User: What surface does this antibody Fv cover on its target, a bacterial YafQ family toxin from a type II toxin-antitoxin system?

Target: MLTPEKSTQFKRDQRKAEKQGKDFAKLRDVIKLLLEEKPLPQKCVDHLLSGNWKGYRDCHIENDWVLIYKIDKSQKVLLLQRLGSHAELFG

Starting Fv: VH: EVQLVQSGAEVKKPGESLKISCKGSGYNFAYSFMGWVRQMPGKGLEWMGIISPARRFIRYSPSFQGQVTISADKSITTAYLQWSSLKASDTAMYYCARDDPNGDSLYFDLWGQGTLVTVSS VL: DIVMTQTPLSSPVTLGQPASISCRSSQSSEESRYKTYVSWLQQRPGQPPRLLIYENSKRASGVPDRFSGSGAGTDFTLKISRVEAEDVGVYYCMQFIDDEFTFGGGTKVEIK

Computed backbone of the complex, before any changes:
Amino acid sequence: MLTPEKSTQFKRDQRKAEKQGKDFAKLRDVIKLLLEEKPLPQKCVDHLLSGNWKGYRDCHIENDWVLIYKIDKSQKVLLLQRLGSHAELFG
Amino acid sequence: EVQLVQSGAEVKKPGESLKISCKGSGYNFAYSFMGWVRQMPGKGLEWMGIISPARRFIRYSPSFQGQVTISADKSITTAYLQWSSLKASDTAMYYCARDDPNGDSLYFDLWGQGTLVTVSS
Amino acid sequence: DIVMTQTPLSSPVTLGQPASISCRSSQSSEESRYKTYVSWLQQRPGQPPRLLIYENSKRASGVPDRFSGSGAGTDFTLKISRVEAEDVGVYYCMQFIDDEFTFGGGTKVEIK
Repeated sequence: MLTPEKSTQFKRDQRKAEKQGKDFAKLRDVIKLLLEEKPLPQKCVDHLLSGNWKGYRDCHIENDWVLIYKIDKSQKVLLLQRLGSHAELFG
Repeated sequence: EVQLVQSGAEVKKPGESLKISCKGSGYNFAYSFMGWVRQMPGKGLEWMGIISPARRFIRYSPSFQGQVTISADKSITTAYLQWSSLKASDTAMYYCARDDPNGDSLYFDLWGQGTLVTVSS
Repeated sequence: DIVMTQTPLSSPVTLGQPASISCRSSQSSEESRYKTYVSWLQQRPGQPPRLLIYENSKRASGVPDRFSGSGAGTDFTLKISRVEAEDVGVYYCMQFIDDEFTFGGGTKVEIK
């Protein structure tokens, strides 16, 4: 089981998502699967990012609600980096 | 009534452009996935790519990357498949297919009637 | 590249007898970051494909119970317990794994 770490920006993103009324049960379910290193649902369309986000992955919690994360398997850490819409994260 | 209705058959010449359509109705089009599938005469099915408009997600099969463009217009619940320059080898039946919105997995539960594209000089 | 290999290529069957179609994936679901499933499609002559089985073993709406799916890992099977004339057509397995859909090559079921 991985150890979760939240970035400073993720904590801010999380508070913003709460004010927006996002379904945090869906987010918790995805994070649980990631921590347990289990397969994600296909509809998350989890994939590697490039450019400024090289080494990070994009996972769709719901339609336009994206989790950017990274797994360091050597340190057994799940880094939760960002959470938001495509416009908020990729501008 | 959940339906996928494709645009009509096309007869084109090599080098011409083409945009065919698939209109989905009776379900939440923007939240669903829509795939495009090619079937060459007498051959099997080939996946070309998939789009989810609300997820802003598009993925192409490696065999079709750079060969076609997939897009969607949420306001008229229509997906498109587009060529900038057709080849005779593009002669085929083209299907759109949507995913089942009720599951966790991606599979095509509903298929359009097909659009026959014929490219000949 | 992920390959779905179907066998047999052709399955001539006497009416009322069983048919069995195999599909092998070159990559298992344990190697993917997705939960992966196999679906089975039927394409009758001159018609678009139709979903028969999804998520390995679940029958789609309106599909008779003579159709059954099974399998896990890399090996999957579609069975028709008693073939009827309306079952003539080509059957495809399909999988979504590593951001790609892959179809099997197809198995033609015909009455002999």

Advisor: It covers a helical patch carrying Q42 and K43, the flanking loops, and the region around H60 and N63. Every structure and binding outcome here is a computed prediction, not a measurement.

Antibody residues carry H: or L: for heavy or light chain, target residues have no prefix, and numbering is sequential along each chain. Each step is compared with the template, the best design so far.

User: Do H:F57L and H:S105G give the target a stronger partner?

Advisor: No, a weaker one is predicted. H:F57 rests against V45, while H:S105 only grazes Q42 and K43. The variant has no reliable placement, and neither change can be blamed alone.

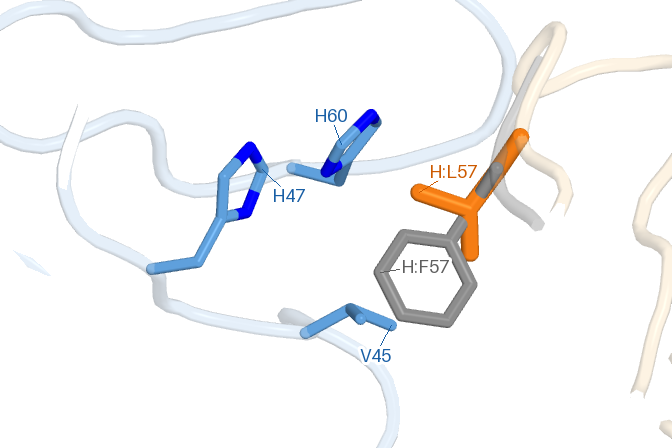
H:F57L near V45, H47 and H60, with the old side chain gray, the new one orange and target residues blue. Throughout, dashed lines are the polar contacts of just the one model drawn; the text goes by what most predictions agree on, which may be fewer bonds.

User: Is H:R55L an upgrade?

Advisor: No, a predicted downgrade. The arginine lies against H60 and N63, hydrogen bonding to N63 and the K43 backbone. Leucine's side chain cannot make those bonds, which may be why no dependable pose emerges.

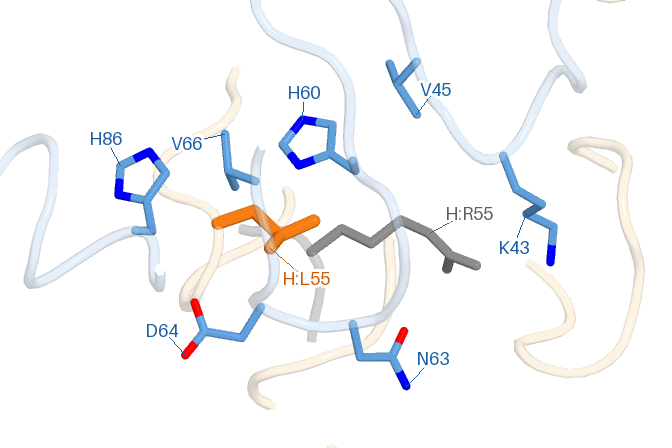
H:R55L with K43, H60 and N63.

User: Does binding rise after H:Y31K and L:F96Y?

Advisor: No, predicted binding stays flat. H:K31 still meets N63, and L:Y96 keeps the same contacts with Q42. New contacts elsewhere with D64 and K43 may offset a lost bond between H:R55 and N63. The template stays.

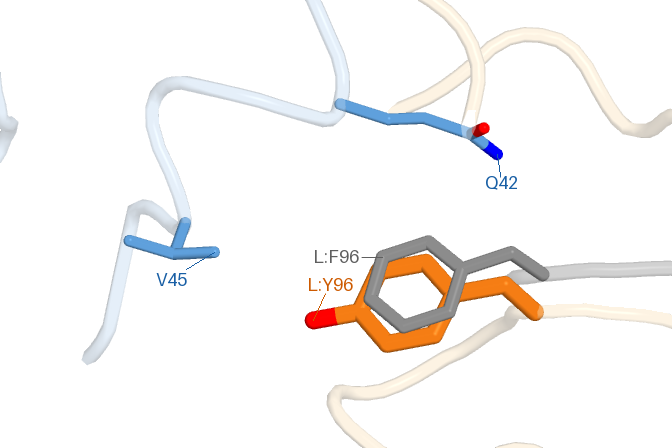
L:F96Y beside Q42 and V45.

User: Do H:G103T and L:S32T compromise recognition of the target?

Advisor: No, modelled recognition improves, and both enter the template. H:T103 keeps the backbone hydrogen bond to K43, and L:T32 skims P39 as serine does. H:D99 gains packing against K43, a possible reason for the improvement, though which change is responsible is unclear.

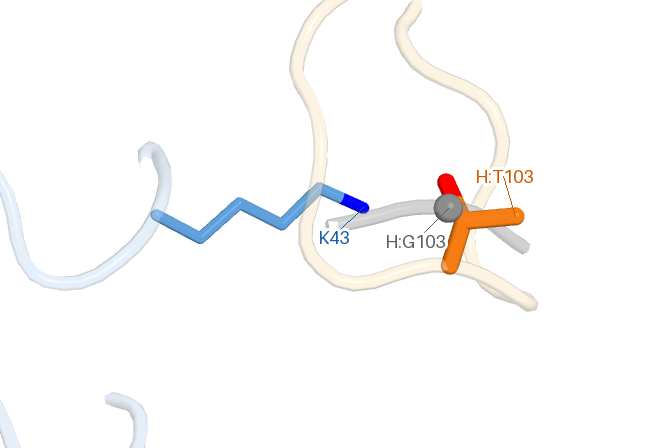
H:G103T beside K43.

User: Does H:S105Q make the association less stable?

Advisor: No, computed stability is about the same. Glutamine reaches Q42, which serine only brushes, but the added contact brings no evident benefit and the change is dropped.

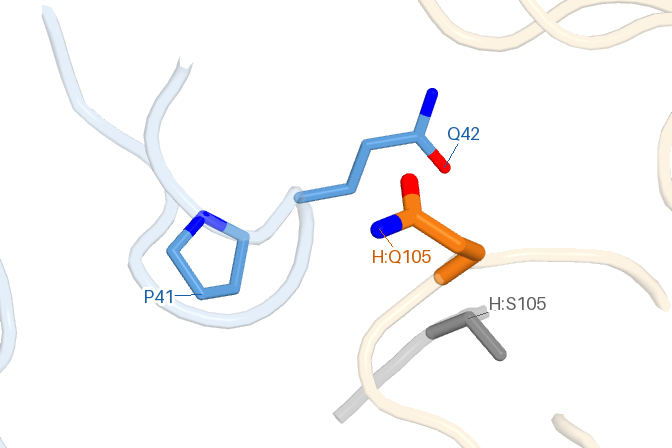
H:S105Q near P41 and Q42.

User: Does H:R59S give the target a stronger partner?

Advisor: No, the prediction is a weaker one. Arginine just reaches H47, whereas serine makes no lasting contact. H:D104 also loses its hold on P41 and Q42, and H:D99 its packing against K43, so the arginine may support the interface indirectly.

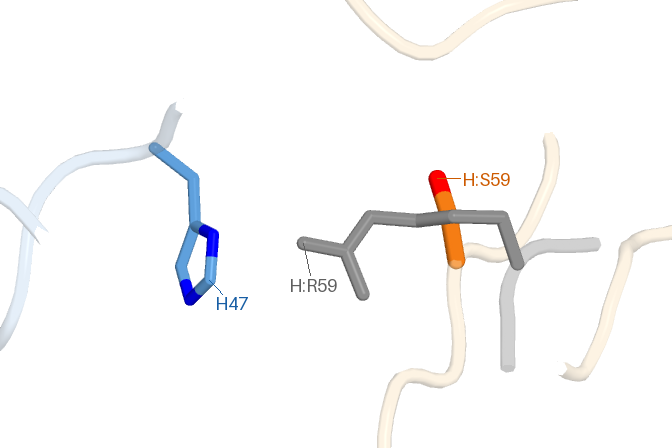
H:R59S near H47.

User: Is H:R55S an upgrade?

Advisor: No, a large predicted downgrade. In this template, H:R55 lies against H60 and N63 and bonds to H60 through its backbone. Serine is probably too short to fill that space, and the variant finds no convincing pose.

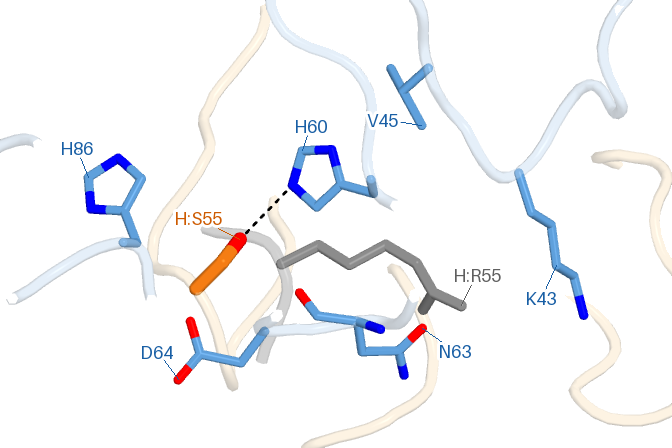
H:R55S with H60, N63 and D64.

User: Determine whether binding rises after H:R55S together with L:T32I.

Advisor: No, predicted binding falls sharply, again without a trustworthy pose. H:R55S does comparable harm alone, and replacing L:T32, at the fringe near P39, offers no rescue.

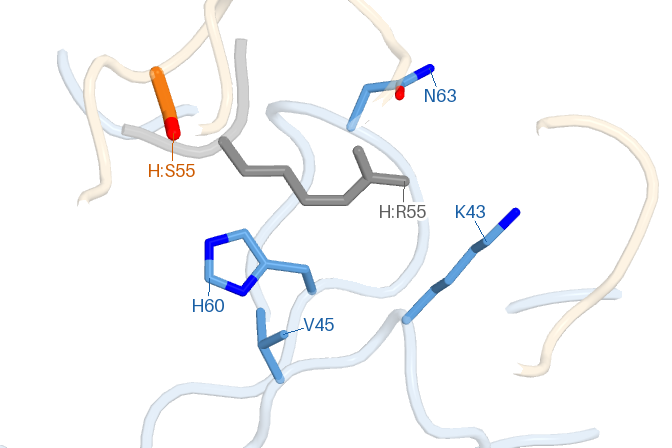
H:R55S, overlaid on the template's pose, near K43, V45, H60 and N63.

User: Do H:R55Q and H:S105T compromise recognition?

Advisor: Yes, modelled recognition is severely compromised, and placement is uncertain. Glutamine can hydrogen bond but lacks arginine's reach and charge beside H60 and N63. That fits the other H:R55 replacements, although H:S105T, near Q42 and K43, may contribute.

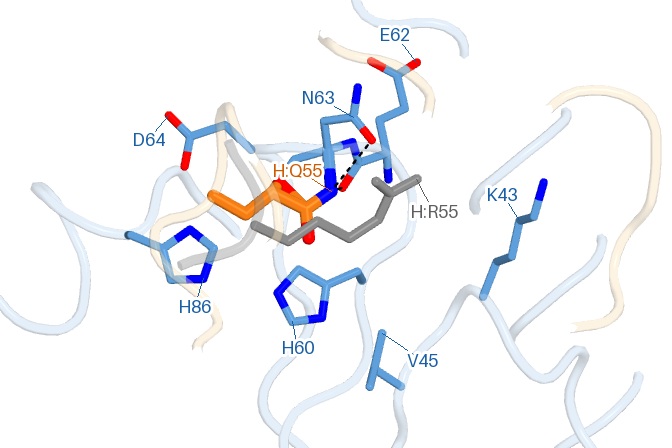
H:R55Q with H60, E62, N63 and D64.

User: Does H:Y31T make the association less stable?

Advisor: No, it is predicted to become more stable, and H:T31 joins the template. Tyrosine's packing against N63 shrinks to a glancing touch, and L:K35 loses a backbone bond with L40. These contacts do not explain the gain.

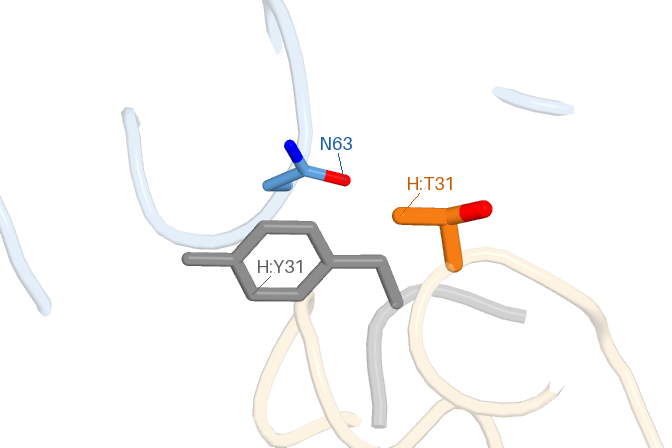
H:Y31T beside N63.

User: Does L:Y37F give the target a stronger partner?

Advisor: No, an equivalent one is expected, so the template stays. Both rings only graze Q42, suggesting that the hydroxyl matters little. L:K35 gains a backbone bond to Q42 without apparent benefit.

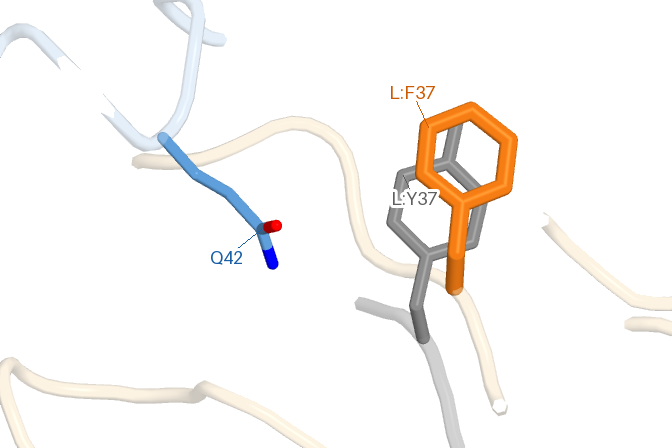
L:Y37F beside Q42.

User: Is L:Y34F with L:F96T an upgrade?

Advisor: No, a computed downgrade. L:F34 sits against Q42, V45 and D46 but lacks the hydroxyl that bonds to the D46 backbone. L:T96 keeps its packing and backbone bond with Q42, using a smaller side chain. Either the lost hydroxyl or the lost ring could matter.

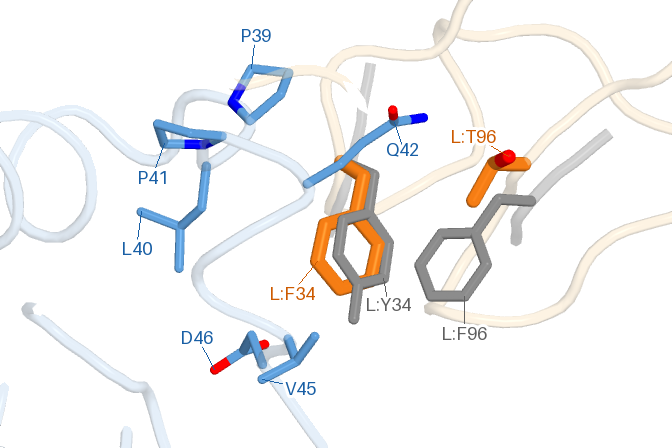
L:Y34F and L:F96T around Q42, V45 and D46.

User: Does binding rise after L:D99I?

Advisor: Yes, predicted binding rises greatly, making this the template. Aspartate hardly reaches H47, whereas isoleucine nestles against both V45 and H47. Covering that patch with a nonpolar side chain apparently outweighs losing L:Y34's contacts with Q42 and D46 and L:R33's backbone bond with L40.

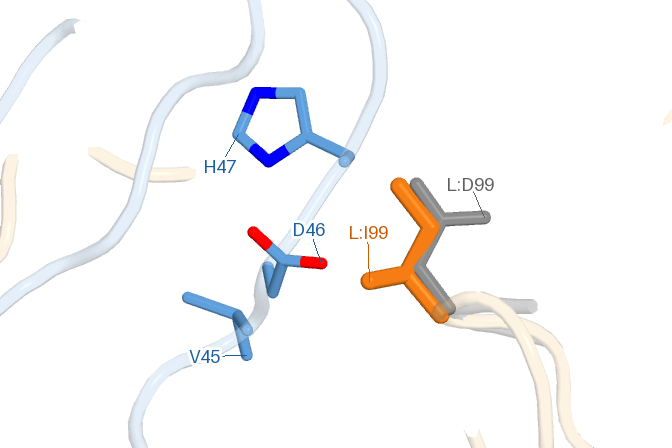
L:D99I beside V45, D46 and H47.

User: Do H:T103A and L:I99Y compromise recognition?

Advisor: Yes, predicted recognition suffers badly. L:Y99 contacts D46 and H47 and hydrogen bonds to R57 and the D46 backbone, but leaves V45. H:A103 keeps its backbone bond to K43, yet H:D104 loses P41 and Q42, and H:D99 its K43 packing. These losses seem to outweigh gains at H:T31 and H:R55, though the two changes cannot be separated.

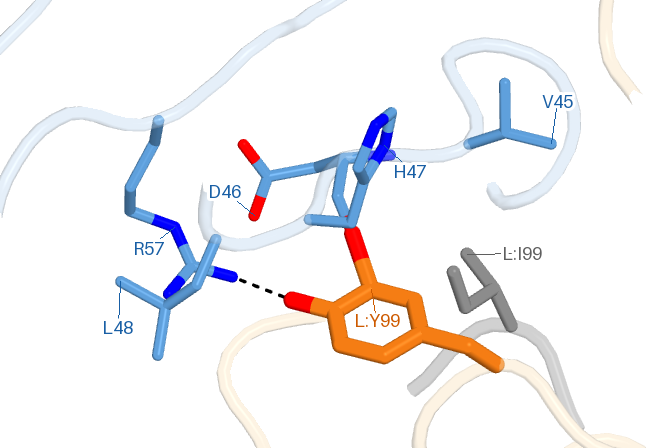
L:I99Y with V45, D46, H47 and R57.

User: Does L:I99Q make the association less stable?

Advisor: Yes, the modelled association is less stable. Glutamine still lies against H47 and adds hydrogen bonds to it and to the V45 backbone, but gives up packing against V45. Although L:Y34 and L:K35 regain bonds, nonpolar contact appears more valuable here.

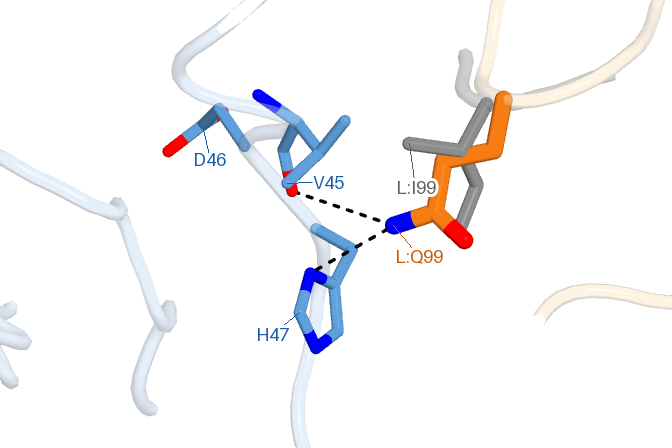
L:I99Q beside V45, D46 and H47.

User: Do H:F57T and L:T32W give the target a stronger partner?

Advisor: No, a much weaker one is predicted. H:T57 loses the ring's contact with V45 and merely skims H60. L:W32 spreads onto E37, K38 and I71, whereas threonine only brushes P39. Uncovering V45 is a plausible cost, but the bulky tryptophan may also hurt.

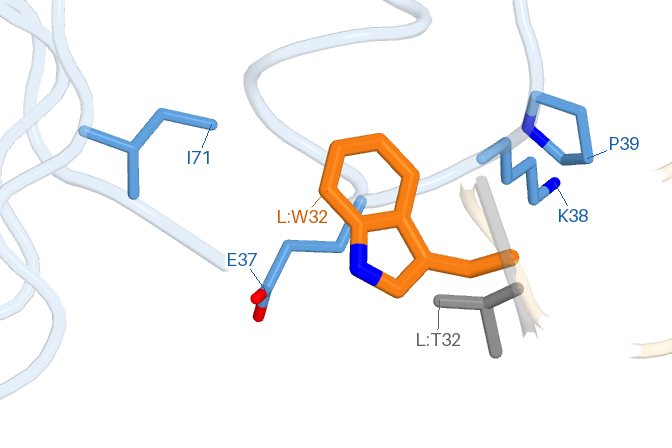
L:T32W with E37, K38, P39 and I71.

User: Is H:T103D with H:L106A an upgrade?

Advisor: No, a large predicted downgrade, with no reliable pose. In the template, H:T103 bonds to K43 through its backbone, and H:L106 presses against Q42 and K43. Alanine probably removes much of that packing, while aspartate adds charge to an already acidic loop. Either could be responsible.

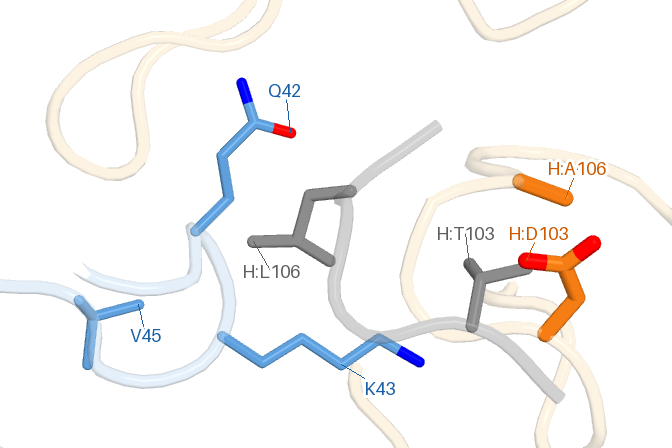
H:L106A and H:T103D, overlaid on the template's pose, near Q42, K43 and V45.

User: Which design comes out best overall?

Advisor: The template carrying H:Y31T, H:G103T, L:S32T and L:D99I, which has a confidently modelled interface and is predicted to bind far better than the start.

Its sequence: VH: EVQLVQSGAEVKKPGESLKISCKGSGYNFATSFMGWVRQMPGKGLEWMGIISPARRFIRYSPSFQGQVTISADKSITTAYLQWSSLKASDTAMYYCARDDPNTDSLYFDLWGQGTLVTVSS VL: DIVMTQTPLSSPVTLGQPASISCRSSQSSEETRYKTYVSWLQQRPGQPPRLLIYENSKRASGVPDRFSGSGAGTDFTLKISRVEAEDVGVYYCMQFIDIEFTFGGGTKVEIK

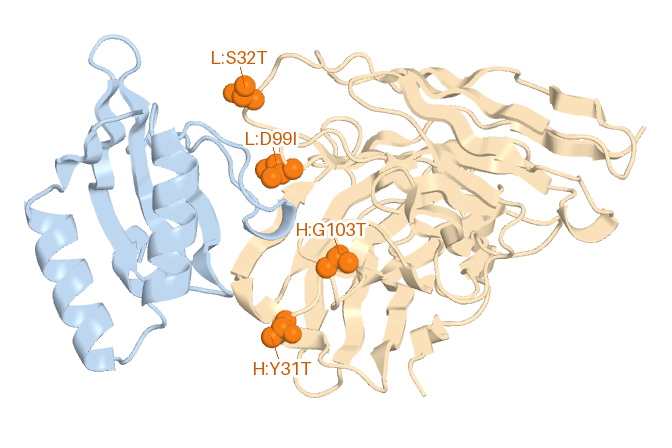
The whole final complex, target pale blue and binder pale orange, with side chains that differ from the start as orange spheres.

User: What does this target want from a binder?

Advisor: The predictions favor a close grip on Q42 and K43: a salt bridge from acidic H:D99 to K43, backbone hydrogen bonds from the third heavy-chain binding loop, and large nonpolar side chains at H:L106 and L:F96. They also favor covering V45 with aromatic H:F33 and H:F57 and branched, nonpolar L:I99, which meets H47 too.

Arginine is preferred at H:R55, beside N63, and at H:R59, despite its faint contact. Threonine is favored at H:T31 and, as a pair, at H:T103 and L:T32.

The predictions argue against shortening either arginine or trading the packing of L:I99 for polar contacts. Shrinking H:F57, H:L106 or L:F96 also looks risky, though that evidence comes only from paired changes.